# Fitting a nanobody to a surface of mixed polarity

A surface that interleaves charged side chains, nonpolar patches and exposed backbone asks a binder to satisfy three kinds of chemistry at once. The site studied here, on a transcriptional regulator from Alphaproteobacteria (possibly one domain of it), posed this problem to a nanobody. All structures, and the binding outcomes judged from their interfaces, were computed rather than measured.

Target sequence: MLSGIQIKMARSALDWSLKDLADACGLSEKTIRRLESERMIQSTTVKTLTLVKSTLEAAGIEFLGTPDDRPGIRIGRPSSKCE

Starting nanobody: QVQLQESGGGLVMTGGSLRLSCAVSGRLSSGGAVAWFRQAPGKEREFVSGMALINGETYSADSVKDRFTISRDKTKNTVYLQMNSLKPEDTAVYYCAAARKFAAPTVYSPSAYDYWGQGTQVTVSS

This is the structural model for those sequences.
């Protein structure tokens, strides 16, 4: 579970535009903007949130806390899922 | 917007060392990457070494990981490749590349890189 502010924190740390994150995820800028505006991201599909989360993790972001408990990020090791 | 120019190539004997430089003109995103690729005659361009700019973590091809080191001087906006214990098999044109967006799964792929230099020739003789 992520909050929109955590996504915005992550994107800002990477110095990525909305277009950069959208392109990396294969989503529209409108979708990213909507997700970033939500206090607690609630989606009828886990797929979209998982895609954004994994994209940011692959770029070196570690998500901390939950929307209701000290939501944050730190710079971690980039996630490497594929060979 | 971003321009890359390699220098430092040349002729060197087997076992020698060279340091390549890549001058970066323009601003690289902290979520971006820099890398070196090489292409020998008749071969495909291949990954040599790369760096995630957010934390400085480096990646190297197995064939060079104990001999070549990528580094960056942020103050001079310059990327380096230190090449030690050179072998004739290292003979190639070396390219500097940069990407706006880093992702660990794609760091090795030329298609992940948005900007490329013109290349510098490295020739290692017996």
């Amino acid at each position: 579970m992520l909050s929109g502010i955590q996504i915005k924190m992550a994107r800002s740390a990477l110095d990525w535009s909305l277009k950069d994150l959208a392109d990396a995820c294969g989503l529209s800028e409108k979708t990213i903007r909507r997700l970033e505006s939500e206090r607690m991201i609630q989606s009828t599909t886990v797929k979209t949130l998982t895609l954004v989360k994994s994209t940011l993790e692959a770029a070196g972001i570690e998500f901390l806390g939950t929307p209701d408990d000290r939501p944050g990020i730190r710079i971690g090791r980039p996630s490497s899922k594929c060979e | 917007q971003v321009q890359l120019q390699e220098s430092g190539g040349g002729l060197v004997m087997t076992g020698g060392s060279l340091r390549l430089s890549c001058a970066v003109s323009g601003r690289l995103s902290s979520g971006g990457a820099v890398a070196w690729f090489r292409q020998a005659p008749g071969k495909e361009r291949e990954f040599v070494s790369g760096m995630a700019l957010i934390n400085g973590e480096t990646y190297s091809a197995d064939s060079v990981k104990d001999r070549f080191t990528i580094s960056r001087d942020k103050t001079k906006n310059t990327v380096y490749l230190q090449m030690n214990s050179l072998k004739p098999e290292d003979t190639a044109v070396y390219y500097c590349a940069a990407a706006r967006k880093f992702a660990a799964p794609t760091v090795y792929s030329p298609s992940a890189y948005d900007y490329w230099g013109q290349g510098t020739q490295v020739t290692v003789s017996s």

Residues are numbered sequentially along each chain, without an antibody numbering scheme. At the start, the binder's CDR1 loop lay along target residues A13 to W16, and CDR2 met target L14, I75, G76 and P78. CDR3 reached from target W16, D20 and A24 to A58, A59 and P78. Each variant was built on and compared with the best design so far, called the reference.

## 1. R27->N

R27->N in CDR1 gave a comparable predicted binder and was not retained. The arginine had formed a salt bridge with target D15, whereas the shorter, neutral asparagine made no lasting contact. Binder S29 also lost its hydrogen bond to the backbone of target L14. Neither interaction appeared essential in the starting design.

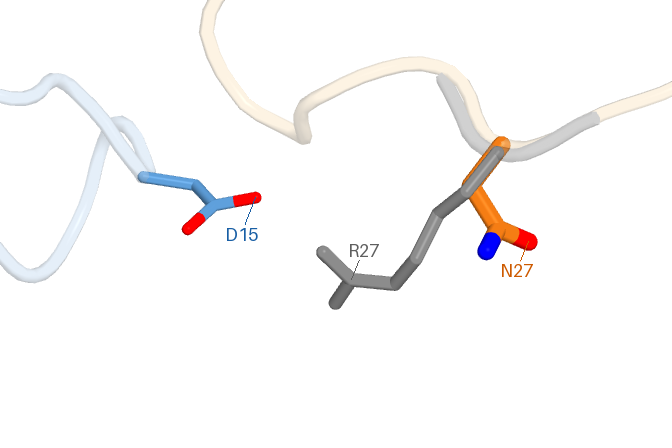
R27->N beside target D15, with the old side chain in gray, the new one in orange and the target residue in blue. Throughout, dashed lines are the polar contacts of just the one model drawn; the description keeps to bonds found in a majority of the models.

## 2. S29->H, G31->V and F102->L

Combining S29->H, G31->V and F102->L produced a far poorer predicted binder. In the reference, binder S29 and G31 hydrogen-bonded to the backbone of target L14, G31 also bonded to target W16, and F102 rested on target A59 and P78. The variant could not be placed reliably. A branched valine may have obstructed the close backbone approach, but its effect was not isolated.

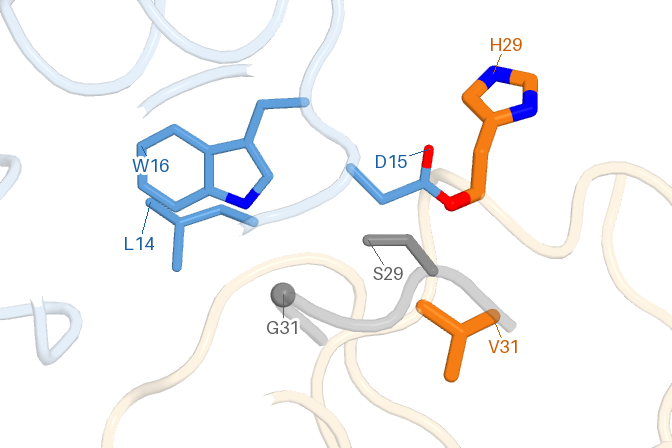
S29->H and G31->V with target L14, D15 and W16.

## 3. I54->T and A104->K

With I54->T and A104->K, the nanobody became a much poorer predicted binder. Binder I54 had covered nonpolar target L14 and I75, while A104 shared a backbone hydrogen bond with target A58 and lay against P78. No dependable pose emerged. Both mutations brought polar groups to nonpolar contacts, so either could have been responsible.

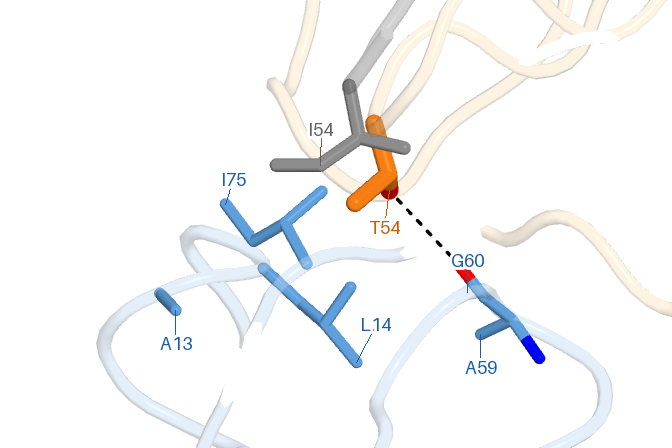
I54->T among target A13, L14, A59, G60 and I75.

## 4. R27->F, S29->E and G31->H

The CDR1 mutations R27->F, S29->E and G31->H made a far poorer predicted binder, whose position on the target was uncertain. They removed the charge paired with target D15, placed an acid at a position that had touched this aspartate, and enlarged the glycine beside target L14. Repulsion and crowding were both plausible causes.

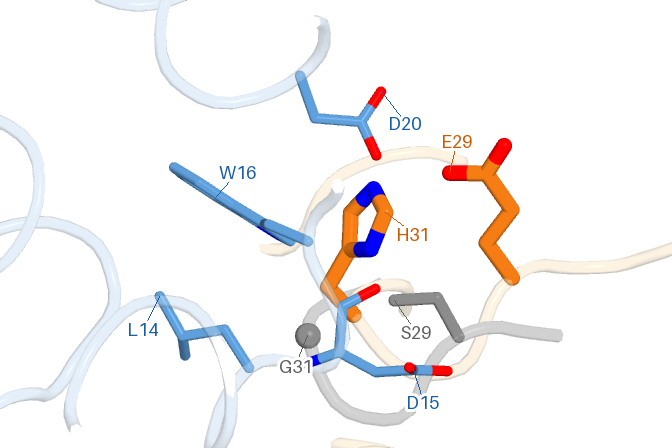
G31->H and S29->E with target L14, D15, W16 and D20.

## 5. S30->V, F102->Y and A103->I

The variant carrying S30->V, F102->Y and A103->I was neither a better nor a poorer predicted binder, and the reference stood. Binder V30 lost the serine's hydrogen bond to the backbone of target A13. Y102 preserved the ring's contacts with target A59 and P78, and I103 reached target W16 and A24, where alanine had only grazed A58. Gains and losses may have cancelled.

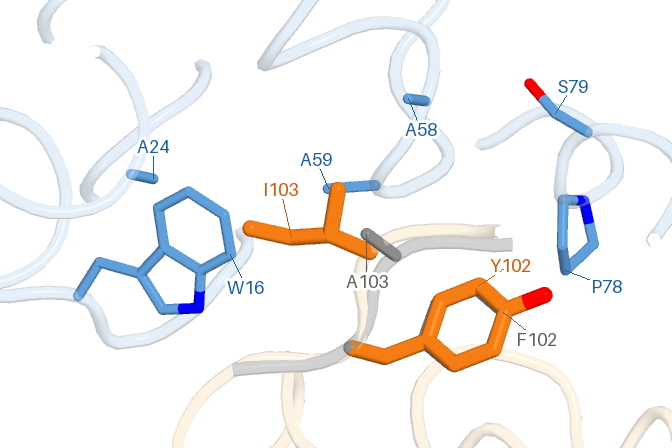
F102->Y and A103->I with target W16, A24, A58, A59 and P78.

## 6. P105->I

P105->I alone yielded a poorer predicted binder. This CDR3 proline had made only marginal contact with target A58, yet without it the complex could not be modelled with confidence. Direct contacts explained little. Proline restricts the backbone and may have held the neighbouring loop residues in place.

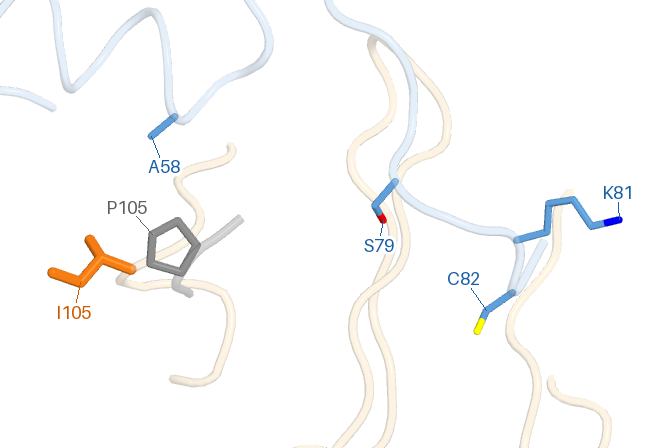
P105->I near target A58, S79, K81 and C82.

## 7. G31->R, I54->L and P105->A

A far poorer predicted binder resulted from G31->R, I54->L and P105->A. The mutations altered the glycine bonded to target L14 and W16, the branching of the side chain against target L14 and I75, and the CDR3 proline. Each could have disturbed the fit, and no reliable pose was available to distinguish them.

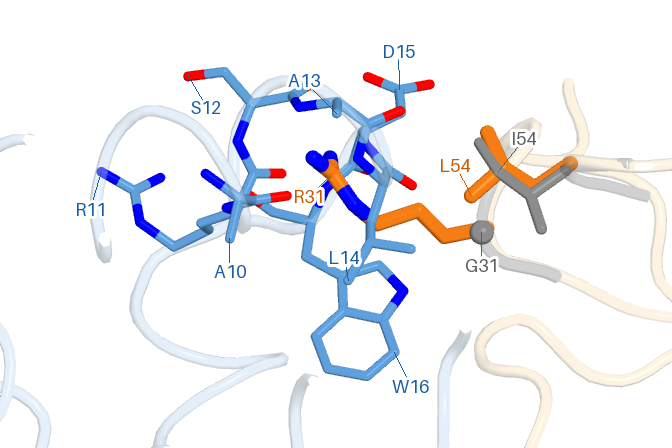
I54->L and G31->R, laid onto the earlier design's pose, with target A10 to W16.

## 8. S29->I and S109->T

S29->I with S109->T gave a better predicted binder, which became the reference. Binder I29 still lay against target D15, although the hydrogen bonds from binder positions 29 and 30 to the target backbone were lost. Position 109 made no persistent contact before or after. Packing by the larger isoleucine may have outweighed the lost bonds, but neither mutation was tested alone.

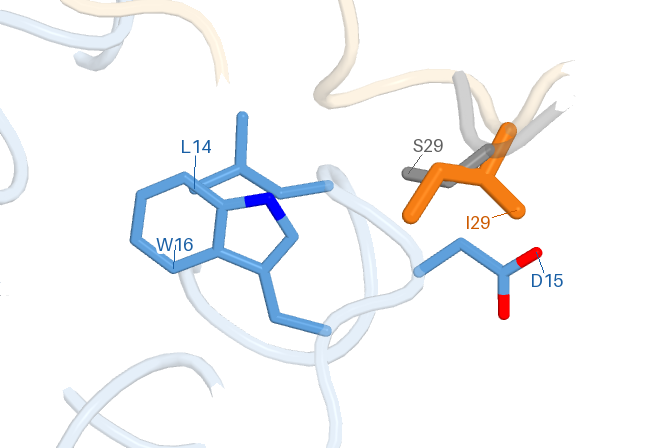
S29->I beside target L14, D15 and W16.

## 9. A52->M, A103->L and Y108->R

Adding A52->M, A103->L and Y108->R produced a better predicted binder, and all three were carried forward. Binder M52 reached target G60 and P78, where alanine had made no stable contact, and L103 settled against target A58 and A59. Position 108 had no steady partner in either form, while binder N55 lost its hydrogen bond to the backbone of target G76. Wider nonpolar coverage was a likely explanation, though the credit belonged to the set.

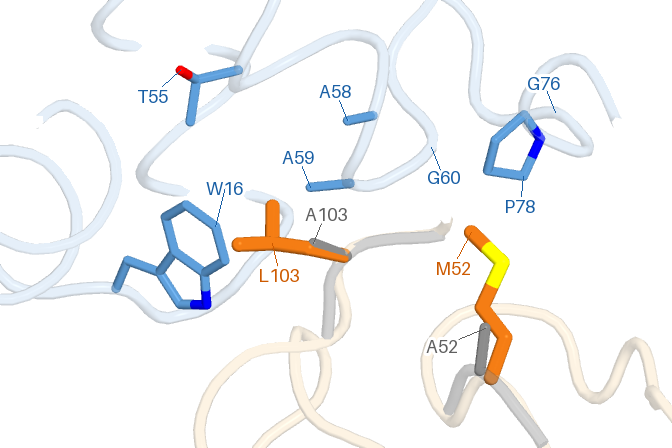
A103->L and A52->M with target residues including A58, A59, G60 and P78.

## 10. S30->F, G31->M and L103->G

S30->F, G31->M and L103->G together made a much poorer predicted binder, with no trustworthy placement. Bulk was added where binder S30 skimmed target A13 to D15 and G31 bonded to target L14, while the leucine covering target A58 and A59 was removed. Crowding in CDR1 and lost packing in CDR3 could both have contributed.

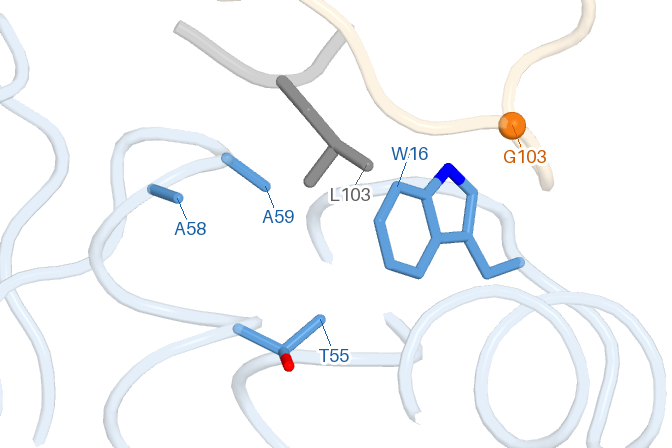
L103->G, laid onto the earlier design's pose, with target W16, T55, A58 and A59.

## 11. Y59->K

The single CDR2 mutation Y59->K gave a far poorer predicted binder. The tyrosine had only brushed target R77 and P78, and lysine found no lasting partner. Binder F102 lost contact with target A59, although N55 regained its bond to target G76 and K101 formed a salt bridge with target D23. These scattered changes suggested that the tyrosine had supported the arrangement of the loops.

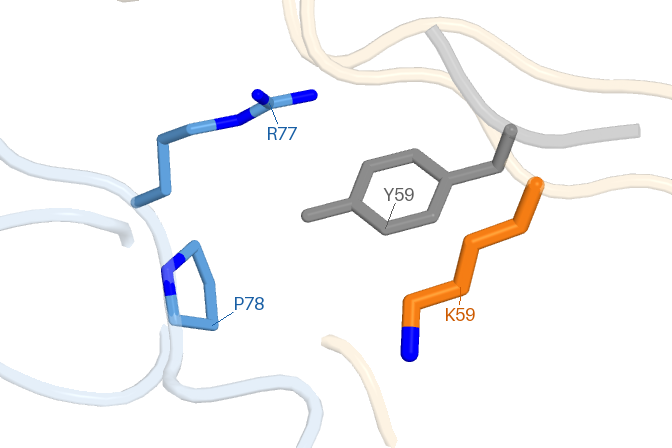
Y59->K near target R77 and P78.

## 12. I29->L, E57->Y and R100->L

The variant with I29->L, E57->Y and R100->L was a far poorer predicted binder. Binder L29 kept the contact with target D15. E57 had formed a salt bridge with target R77 in the reference, whereas tyrosine simply lay against R77 and P78. L100 gave up the salt bridge to target D20 and scarcely reached W16. The loss of two charge pairs was the most plausible cause.

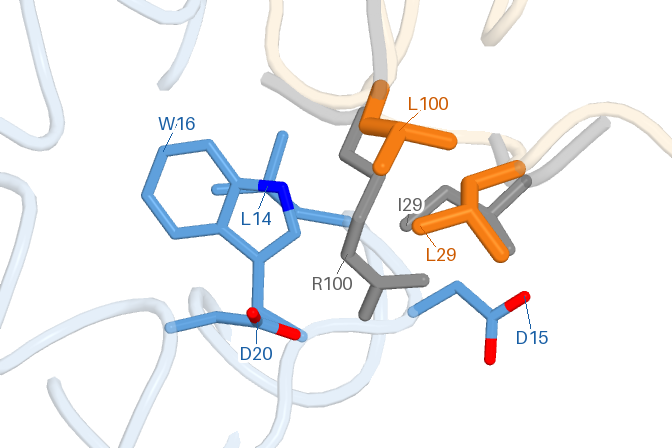
I29->L and R100->L with target L14, D15, W16 and D20.

## 13. R27->N

Repeated on the current reference, R27->N yielded a poorer predicted binder. The salt bridge to target D15 again disappeared, and this time binder E57 also lost its packing against target R77. The same mutation had been neutral in variant 1, so the value of this arginine apparently depended on the rest of the interface.

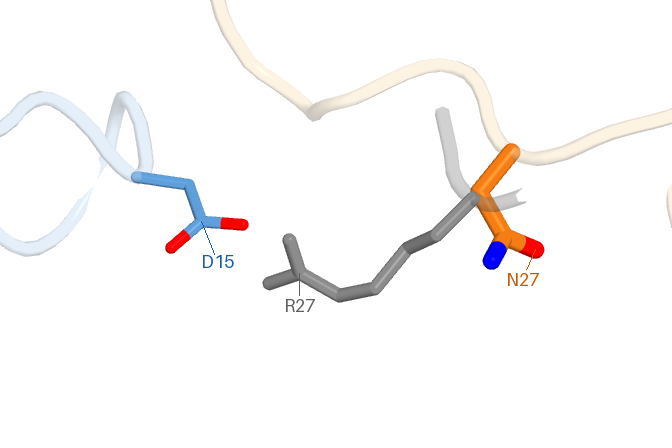
R27->N beside target D15.

## 14. I29->S, I54->F and L103->F

I29->S, I54->F and L103->F led to a much poorer predicted binder that lacked a well-defined pose. Serine restored the starting residue beside target D15. The phenylalanines replaced aliphatic side chains fitted against target A13, L14 and I75 and against A58 and A59. Rigid rings may have been too large there, although neither was examined separately.

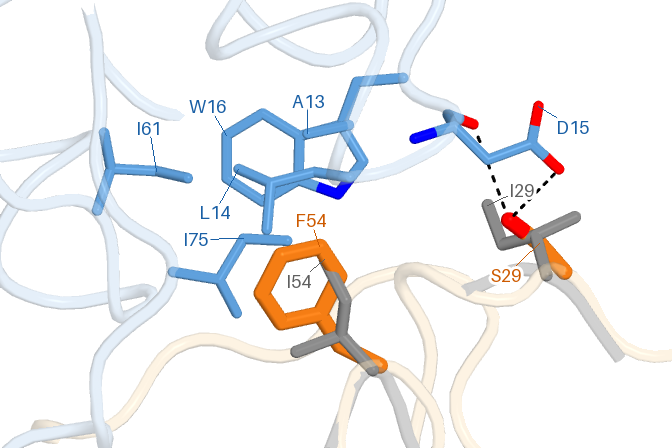
I54->F and I29->S with target A13 to W16, I61 and I75.

## 15. I54->V and E57->R

Pairing I54->V with E57->R gave a far poorer predicted binder, for which no pose was convincing. Valine shortened the side chain lying on target A13, L14 and I75, and arginine reversed the charge that had complemented target R77. Looser packing, repulsion or both could account for the result.

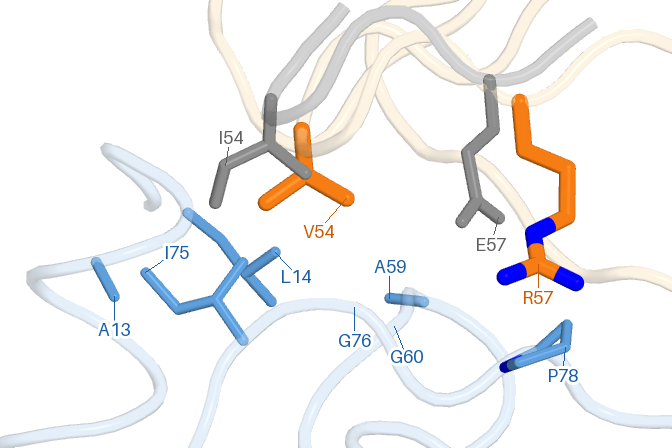
I54->V and E57->R with target residues including A13, L14, I75 and P78.

## 16. F102->W

F102->W by itself made a far poorer predicted binder. Phenylalanine had lain on target A59 and P78, but tryptophan left that patch and only grazed target W16. Binder L103 shifted from target A58 and A59 to A24, which binder K101 no longer touched. Since tyrosine had kept the original contacts in variant 5, the site seemed to accept a single ring but not the larger indole.

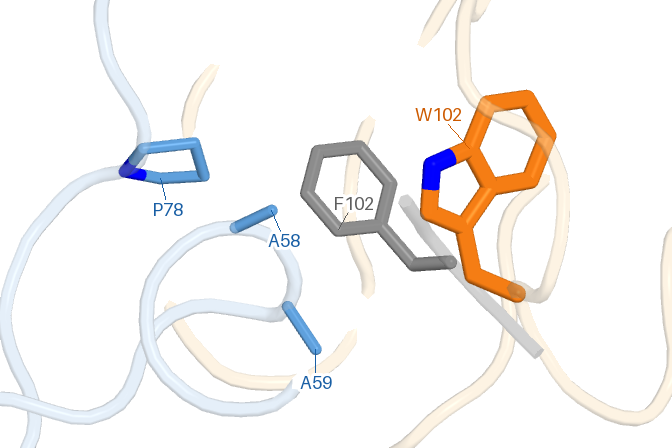
F102->W with target A58, A59 and P78.

## 17. A104->L

A104->L produced a better predicted binder and was adopted into the reference. Like alanine, leucine shared a backbone hydrogen bond with target A58 and rested against target P78. With the partners unchanged, the gain may have come from fuller nonpolar coverage of the proline ring.

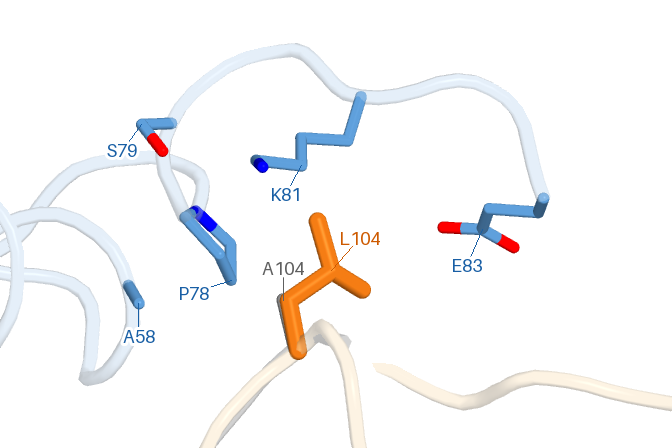
A104->L with target A58, P78, S79, K81 and E83.

## 18. N55->L

N55->L in CDR2 resulted in a much poorer predicted binder. Both side chains lay against target I75, so the contacts did not explain the loss. Asparagine can adopt turn conformations that are costly for leucine and may have helped shape the loop.

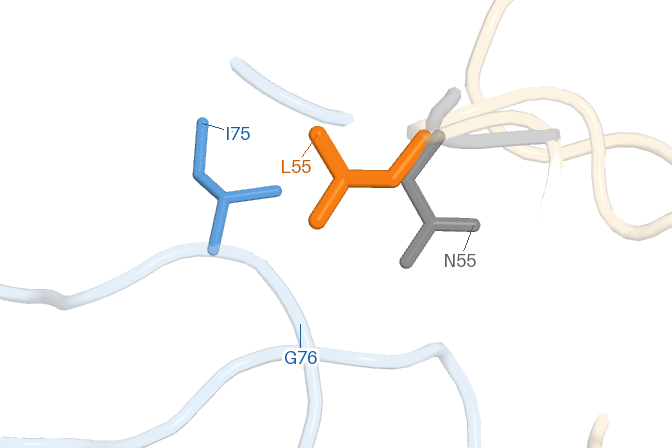
N55->L beside target I75 and G76.

## 19. N55->V and R100->F

With N55->V and R100->F, the nanobody was a far poorer predicted binder and could not be positioned reliably. Phenylalanine could not reproduce the salt bridge to target D20, and valine replaced the asparagine next to target I75. The outcome agreed with variants 12 and 18 without separating the two effects.

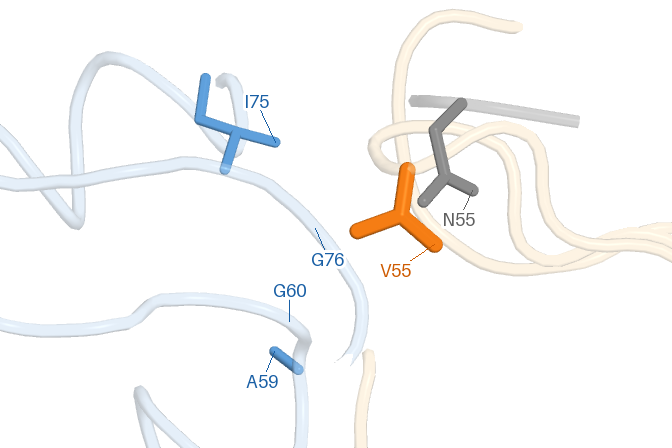
N55->V with target A59, G60, I75 and G76.

## The resulting design and the preferences of the site

The best design was variant 17, carrying S29->I, A52->M, A103->L, A104->L, Y108->R and S109->T. It was a far better predicted binder than the starting nanobody, although its interface was modelled with only moderate confidence.

Final sequence: QVQLQESGGGLVMTGGSLRLSCAVSGRLISGGAVAWFRQAPGKEREFVSGMMLINGETYSADSVKDRFTISRDKTKNTVYLQMNSLKPEDTAVYYCAAARKFLLPTVRTPSAYDYWGQGTQVTVSS

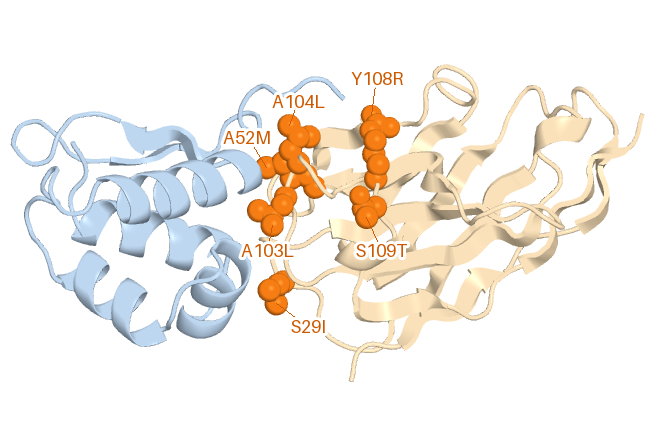
The whole final complex, with the target in pale blue, the binder in pale orange and side chains that differ from the start as orange spheres.

The predictions favored nonpolar coverage of target A58, A59 and P78, supplied by a single aromatic ring at binder position 102, leucines at 103 and 104, methionine at 52 and proline at 105. Binder I54 covered target L14 and I75, I29 lay against target D15, and backbone hydrogen bonds joined G31 to target L14 and L104 to target A58. Around these contacts, the predictions favored complementary charges, with binder R27, R100 and E57 facing target D15, D20 and R77, respectively.

They disfavored removing those charges, placing tryptophan at binder position 102, or making position 55 aliphatic. Binder Y59 and P105 also appeared worth keeping, despite their slight contacts when tested. Every replacement of binder G31 or I54 accompanied a large predicted loss, though always alongside other mutations. Added nonpolar bulk was thus favored only in particular places, most clearly at binder position 104, where it left the existing contacts intact.